# Reshaping a minibinder against glutamate 5-kinase

The starting design is a helical minibinder of 78 residues, set against a mostly helical surface of glutamate 5-kinase from Eubacteriales. All structures and binding effects described here come from computation, with no experiment behind them.

Target sequence: MIRDLIESSKKIVIKIGTNALANDDGTININRVYNLSQQISHLIKEGKQIVIISSGARIAGLATLGKWKLKDDMHYKQALCAIGQVELMNAYRKTFREHDIHIGQLLLNREDFYNYKRTINIGNTLFTLLDEGVIPIIDENDTVSVKEIKTEDNDTLAAYTSKLWNADLLIFLGDTDGIYNKNPKEYTDAKLLEEVENIDELDKMIQTGELDEIGTDDIISKMNAAKTLNDCNTPVIIANGKVENILLKLLEGKAKATVLRDIK

Starting binder: MSESAREAVEELVRLVNENIPKPPITLEEVRQLYEDRPDDFLELLELVRESKSESVRRNLLQLMRNFVVAHKKERERR

Structure prediction before any mutation:
Amino acid sequence: MIRDLIESSKKIVIKIGTNALANDDGTININRVYNLSQQISHLIKEGKQIVIISSGARIAGLATLGKWKLKDDMHYKQALCAIGQVELMNAYRKTFREHDIHIGQLLLNREDFYNYKRTINIGNTLFTLLDEGVIPIIDENDTVSVKEIKTEDNDTLAAYTSKLWNADLLIFLGDTDGIYNKNPKEYTDAKLLEEVENIDELDKMIQTGELDEIGTDDIISKMNAAKTLNDCNTPVIIANGKVENILLKLLEGKAKATVLRDIK
Amino acid sequence: MSESAREAVEELVRLVNENIPKPPITLEEVRQLYEDRPDDFLELLELVRESKSESVRRNLLQLMRNFVVAHKKERERR
Repeated sequence: MIRDLIESSKKIVIKIGTNALANDDGTININRVYNLSQQISHLIKEGKQIVIISSGARIAGLATLGKWKLKDDMHYKQALCAIGQVELMNAYRKTFREHDIHIGQLLLNREDFYNYKRTINIGNTLFTLLDEGVIPIIDENDTVSVKEIKTEDNDTLAAYTSKLWNADLLIFLGDTDGIYNKNPKEYTDAKLLEEVENIDELDKMIQTGELDEIGTDDIISKMNAAKTLNDCNTPVIIANGKVENILLKLLEGKAKATVLRDIK
Repeated sequence: MSESAREAVEELVRLVNENIPKPPITLEEVRQLYEDRPDDFLELLELVRESKSESVRRNLLQLMRNFVVAHKKERERR
């Protein structure tokens, strides 16, 4: 099921969450950037086109600057993202260059997709990079945001990019194996929902509290992305980016994940 | 609508329906997009015309089809 889905997909968006790139102490795990880049290089060599939505700029900035006392200071949040965007792109570039693959950075906001002209320009840039075999790497442009919100979660950008590109598949890599029917940290009989075939029904159950899941903003945003992409028949996979070789294991059918795809 | 606008609308209908293996779009649907968003329509069509890459052109045509379908749905909700 998951193996066949990934194998048949040519155009894949991969969103790599901050929590997939973080160590337990909240610092950036740069080796995970390297390992995911190696896996993505394998997919590209097998003929796939990949667009990456990458979070983690702020924690990369904290690691670079070393001022952990100021991690929650509003004056430093935007500056840390600016520093970390450079360091994170350097990490991707370094590892992809070892595989003769170039990257191209796009810094976007969700509002850029609300305007036809901006969407046309994004598309032209994205499609040109992909035609040249360059990996587009997208992050939200947090350096100019003045509001303190959860801006490191790029789930909306991943959905909009997938729709713009008519991607075959969107993969979210976070720190969970997927969506559970109840909190697996509190309940030993929690079960992973492996295949969700009615996205609207699951979303309603989460919103009303009928499903005893860890209801976080991360799950809600991923459900919103799945609903957005259901209209264009793009399935969504949620998987654990901390699992070693997660993308290759998904391709082999050897990893836990949730697949969101309405039955047609 | 001018003769050049009519030709542009007809051109897009042909290009999308000939190149995108999805249900065809209609002349009326494309005309509605042009009438409401003429500058955006013409800009995207020019990018399609100027593209020397078959892959980029196909993706741009797919994007234009997405706009036509979305615009139709927006008008139907009014």

The binder's fourth helix lays Val56, Asn59, Leu60 and Leu63 against the target's Phe127. Binder residues Leu33, Arg37, Asp40 and Phe67 gather around the target's Tyr116, while Glu43, on the third helix, forms a salt bridge with the target's Lys117.

Each variant alters the working design, meaning the best binder so far. Residue numbers above 78 always belong to the target.

## p.Asn59Asp and p.Gln62Gly

On the fourth helix, Asn59 rests on target Phe127 and Gln62 on target Asn166. What happens when the first becomes acidic and the second loses its side chain?

Result: Predicted affinity rises sharply, and this becomes the working design. Asp59 keeps the Phe127 contact and adds a salt bridge to the target's Lys11, while the Gly62 backbone hydrogen-bonds to Asn166. Charge pairing and a closer backbone approach may both contribute.

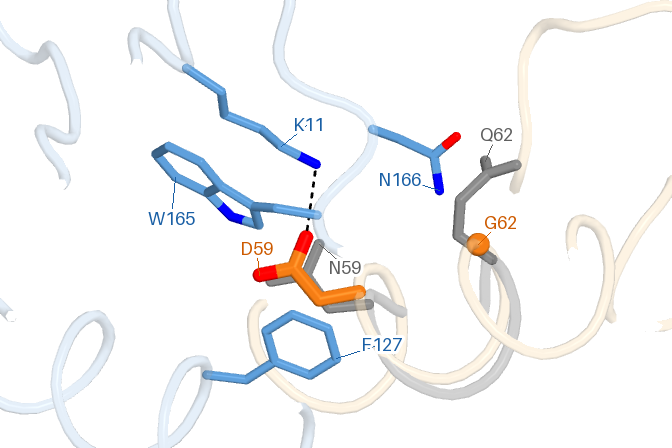
The changes p.Asn59Asp and p.Gln62Gly beside target Lys11, Phe127 and Asn166, with old side chains gray, new ones orange and target residues blue. Only one of the repeated predictions is pictured each time, with dashes for its possible hydrogen bonds; only those that persist from model to model count as bonds in the text.

## p.Leu33Ile, p.Glu43Met, p.Leu63Ile and p.Phe67Gly

Leu33 touches target Tyr116, Glu43 pairs with Lys117, Leu63 meets Thr119 and Phe127, and Phe67 covers Tyr116, Thr119 and Ile120. How does the interface take these replacements?

Result: Predicted affinity falls steeply, and the variant is dropped. Ile33 and Gly67 make no lasting contact, Met43 trades the salt bridge for packing, and Ile63 shifts toward Ile120 and Leu164. Hydrogen bonds from Gly62 and Asn66 to Asn166 also vanish, so the cost is probably shared.

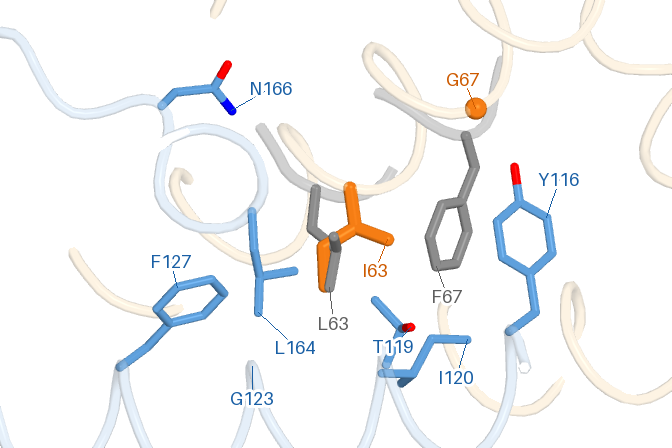
The changes p.Leu63Ile and p.Phe67Gly near target Tyr116, Ile120 and Phe127.

## p.Asp59Tyr and p.Leu60Tyr

Asp59 and Leu60 both lie against target Phe127, and Asp59 also pairs with target Lys11. What do two aromatic rings do here?

Result: The pair is predicted to impair binding severely and is not kept. The binder cannot be placed reliably, so its contacts are unknown. Losing the charge pair is a plausible cause.

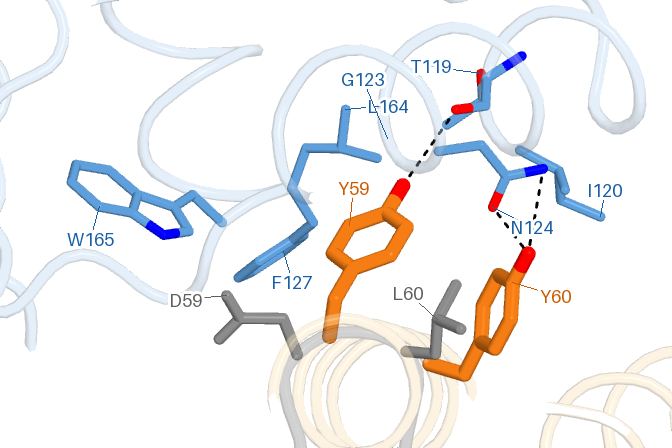
The changes p.Asp59Tyr and p.Leu60Tyr with target Asn124, Phe127 and Trp165.

## p.Leu47Gly and p.Asp59Val

Leu47, on the third helix, only grazes target Ile120 and Asn124, while Asp59 bridges to target Lys11. What follows from glycine and a branched, nonpolar valine?

Result: Predicted affinity is much lower, and the working design stands. No dependable binding arrangement emerges. Valine cannot form the salt bridge, and glycine may loosen the helix.

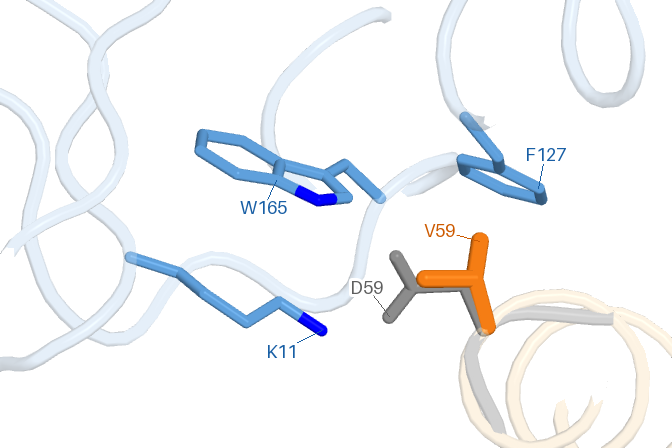
The change p.Asp59Val, overlaid on the working design's pose, with target Lys11, Phe127 and Trp165.

## p.Lys22Arg and p.Phe67Tyr

The binder's loop residue Lys22 hydrogen-bonds to target Asn166, and Phe67 sits on Tyr116, Thr119 and Ile120. Do two conservative changes register?

Result: Predicted affinity falls, so neither is retained. Arg22 loses the hydrogen bond and merely brushes Asn166 and Cys232, while Tyr67 gains a bond to Thr119. That gain may not repay the lost loop bond or the cost of burying a hydroxyl.

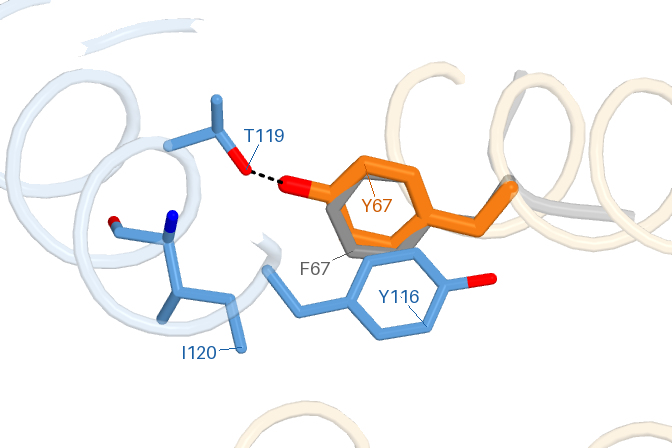
The change p.Phe67Tyr among target Tyr116, Thr119 and Ile120.

## p.Glu43Tyr and p.Asn66Leu

Glu43 pairs with target Lys117, and Asn66 hydrogen-bonds to Asn166 and the Lys163 backbone. What if both become less polar?

Result: Predicted affinity is about the same, and the working design stays. Tyr43 lies along Lys117, Ile120 and Asn121, hydrogen-bonding to the last, and Leu66 leans on Lys163. These contacts may offset the losses, which include Leu33 against Tyr116 and the Gly62 bond to Asn166.

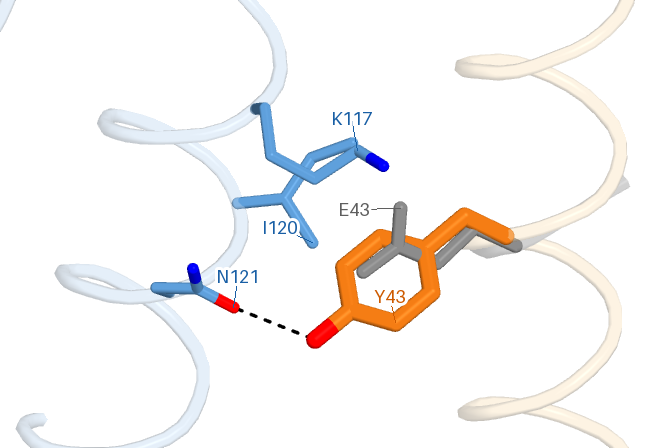
The change p.Glu43Tyr beside target Lys117, Ile120 and Asn121.

## p.Arg37Trp and p.Asp59Phe

Arg37 reaches from a binder loop to target Tyr116, and Asp59 engages target Lys11 and Phe127. How does an aromatic partner for each target ring fare?

Result: Predicted affinity falls a long way, and the variant is set aside. Its placement is too uncertain to read contacts from, though the missing carboxylate at position 59 is again a suspect.

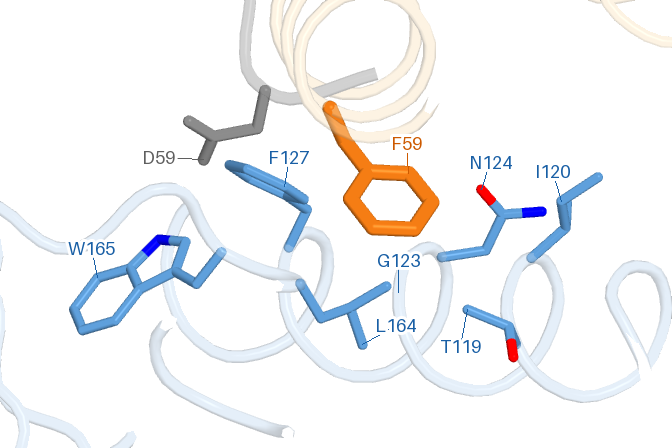
The change p.Asp59Phe with target Phe127, Leu164 and Trp165.

## p.Arg37Phe, p.Glu43Arg, p.Leu63Ile and p.Asn66Gln

Arg37 touches target Tyr116, Glu43 pairs with Lys117, Leu63 meets Thr119 and Phe127, and Asn66 bonds to Lys163 and Asn166. What comes of reversing one charge and reshaping the rest?

Result: These changes are predicted to impair binding greatly, and none is kept. Phe37 still meets Tyr116 and Gln66 still bonds to Lys163, but Arg43 disengages, Ile63 exchanges Thr119 for Leu164, and the hydrogen bonds to Asn166 disappear. Repulsion from Lys117 and altered helix packing could both be involved.

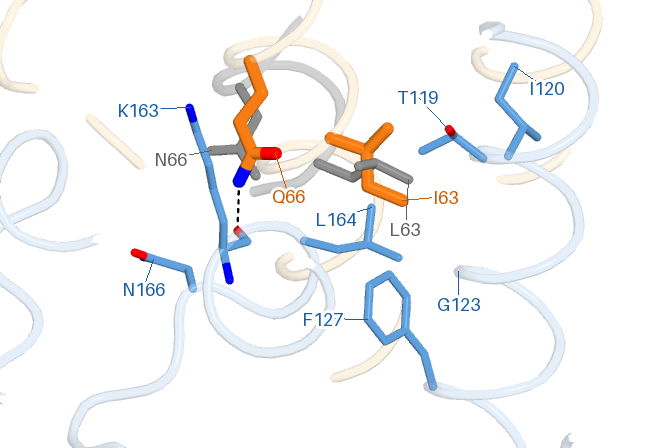
The changes p.Leu63Ile and p.Asn66Gln near target Phe127, Lys163 and Asn166.

## p.Asp59Met and p.Leu60Tyr

Asp59 pairs with target Lys11 and shares Phe127 with Leu60. What does a flexible methionine do alongside a tyrosine?

Result: Predicted affinity is far lower, leaving the working design in place. Met59 nestles against Phe127, Leu130 and Trp165, and Tyr60 hydrogen-bonds to Asn124. The added contacts apparently cannot replace the salt bridge.

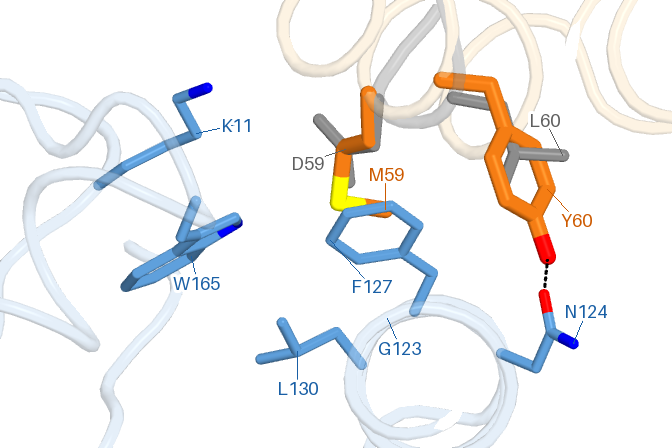
The changes p.Asp59Met and p.Leu60Tyr among target Lys11, Asn124, Phe127 and Trp165.

## p.Arg37His, p.Ser55Arg, p.Phe67Leu and p.Ala70Asp

Arg37 and Phe67 both touch target Tyr116. On the fourth helix, Ser55 skims target Gln49 and Asp131, and Ala70 has no regular partner. What happens when all four change?

Result: Predicted affinity rises, and all four enter the working design. Asp70 forms a salt bridge with Lys163, Arg55 settles against target Gln49, and His37 and Leu67 maintain contact with Tyr116. The binder's His71 also gains a hydrogen bond to Tyr116. The new charge pair is an appealing explanation, but this variant does not isolate it.

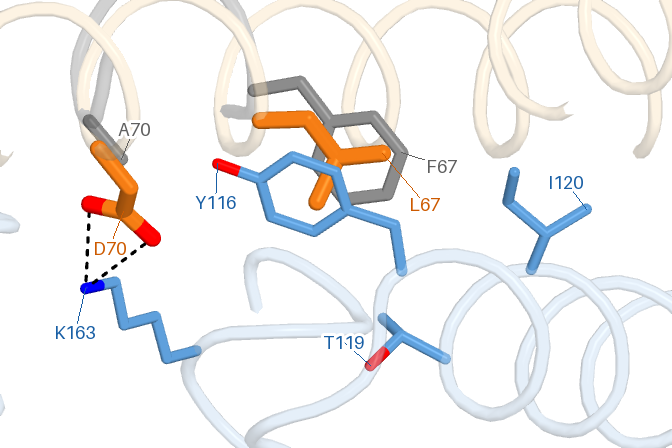
The changes p.Phe67Leu and p.Ala70Asp beside target Tyr116, Ile120 and Lys163.

## p.Leu60Tyr and p.His71Asn

Leu60 rests on target Phe127, and His71 hydrogen-bonds to Tyr116. What is the effect of enlarging one and shrinking the other?

Result: Predicted affinity holds roughly level, and neither is adopted. Tyr60 adds a hydrogen bond to Asn124, and Asn71 bonds to Tyr116 through its backbone. However, binder Leu47 leaves Asn124 and Val56 leaves Phe127, so gains and losses may cancel.

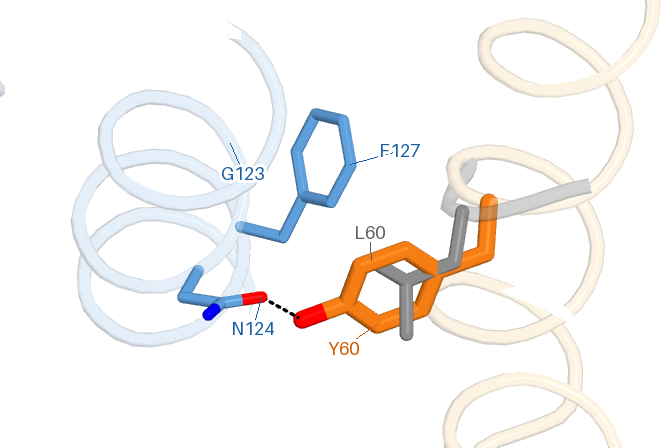
The change p.Leu60Tyr with target Gly123, Asn124 and Phe127.

## p.Lys22Leu and p.Leu60Tyr

Lys22 bonds to target Asn166, and Leu60 contacts Phe127. How does the same tyrosine behave with a nonpolar loop residue?

Result: There is little difference in predicted affinity, so the working design remains. Leu22 moves onto Cys232 and Asn233, binder Lys73 pairs with Asp231, and Tyr60 repeats its exchange of contacts. Tolerance of tyrosine here suggests that its earlier pairings suffered mainly from losing Asp59.

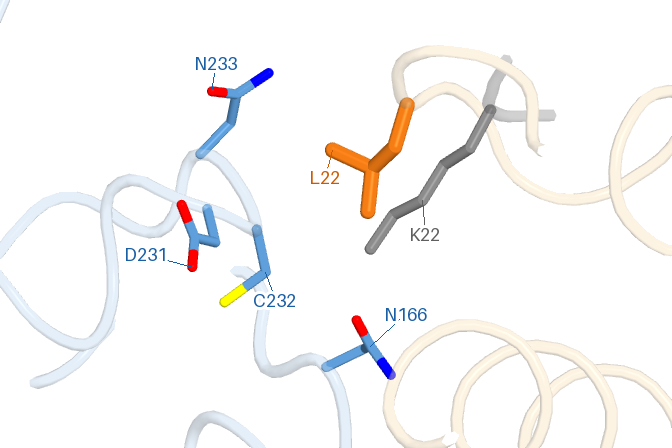
The change p.Lys22Leu near target Asn166, Cys232 and Asn233.

## p.His37Arg, p.Asp59Asn, p.Gly62Gln and p.Asp70Ala

His37 touches target Tyr116, Gly62 bonds to Asn166, and Asp59 and Asp70 pair with target Lys11 and Lys163. What if all return to their starting identities?

Result: Predicted affinity falls markedly, and the reversions are discarded. Arg37 still meets Tyr116, while Ala70 hardly reaches it. Asn59 and Gln62 hydrogen-bond to target Lys11, and Gln62 to Asn166, but the aspartates' salt bridges are gone. Neutral hydrogen bonds seem a poor substitute, although the individual effects cannot be separated.

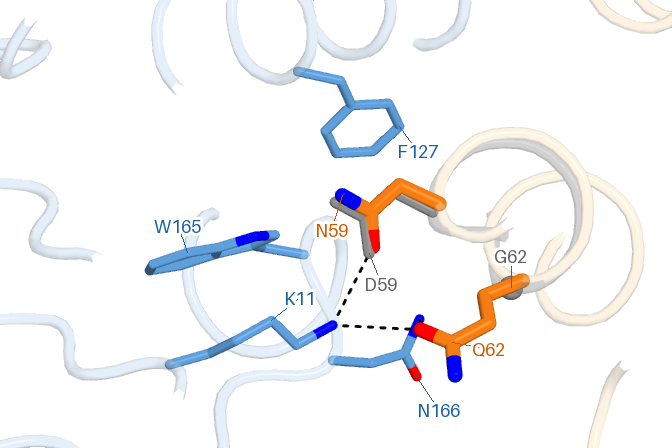
The changes p.Asp59Asn and p.Gly62Gln beside target Lys11, Phe127 and Asn166.

## p.Leu44Phe, p.Leu60Gln, p.Leu67Asp and p.His71Phe

Leu44 contacts target Ile120, Leu60 meets Phe127, Leu67 spans Tyr116 and Ile120, and His71 bonds to Tyr116. What comes of redistributing polar and nonpolar groups?

Result: The combination is predicted to impair binding and is not carried forward. Phe44 keeps its contact and Gln60 adds a bond to Asn124, but Asp67 loses Ile120 and Phe71 has no stable partner. A charge beside a hydrophobic patch and the lost Tyr116 bond are likely costs.

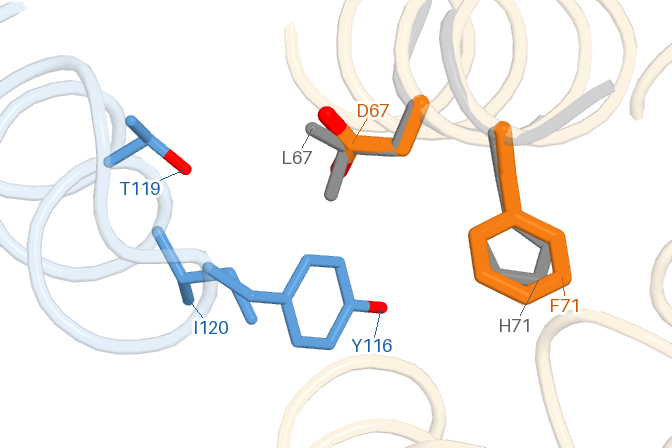
The changes p.Leu67Asp and p.His71Phe with target Tyr116, Thr119 and Ile120.

## p.Leu47Asn and p.Leu60Tyr

Leu47 lies against target Asn124, and Leu60 against Phe127. Does it matter if both side chains can form hydrogen bonds?

Result: Predicted affinity is essentially unchanged, and both leucines stay. Asn47 and Tyr60 each hydrogen-bond to Asn124, while binder Val56 loses Phe127. The new bonds may do little more than replace bonds to water.

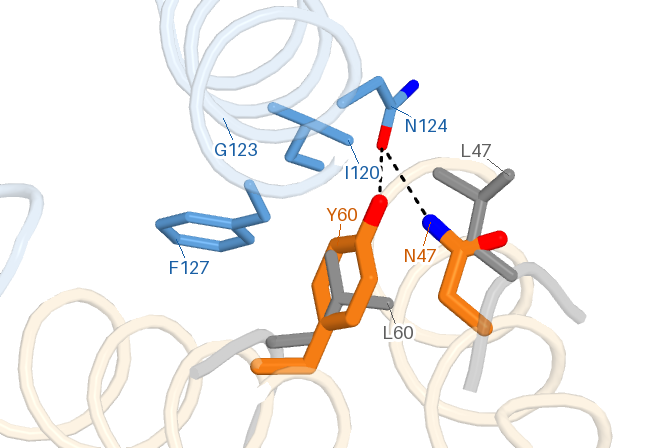
The changes p.Leu47Asn and p.Leu60Tyr around target Ile120, Asn124 and Phe127.

## The resulting design

The best design overall carries p.Arg37His, p.Ser55Arg, p.Asn59Asp, p.Gln62Gly, p.Phe67Leu and p.Ala70Asp. Its predicted affinity is far higher than the starting design's, and its interface is modelled with confidence.

Final binder: MSESAREAVEELVRLVNENIPKPPITLEEVRQLYEDHPDDFLELLELVRESKSERVRRDLLGLMRNLVVDHKKERERR

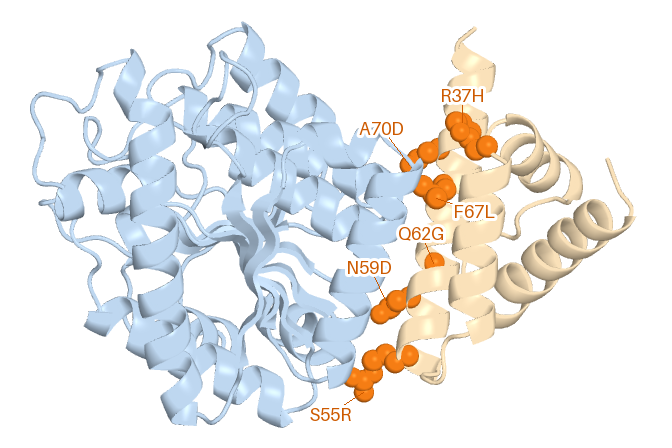
The final complex, with the target pale blue, the binder pale orange and side chains that differ from the start as orange spheres.

## What this target wants from a binder

The predictions most consistently favor aspartate at binder position 59, facing target Lys11. Every variant replacing it has much lower predicted affinity, though each carries other changes too. They also favor the combinations that bring Gly62 against target Asn166 and Asp70 against Lys163.

Around these polar contacts, the favored binder keeps nonpolar side chains at 44, 63 and 67 over the target's Tyr116, Ile120 and Phe127, and a hydrogen-bonding residue at 71. Position 60 accepts leucine or tyrosine, and positions 22, 43, 47 and 66 allow some variety.

On the evidence of combined changes, the predictions discourage glycine or aspartate at 67, isoleucine at 63 and arginine at 43. Extra hydrogen bonds to target Asn124 bring no evident gain in predicted affinity.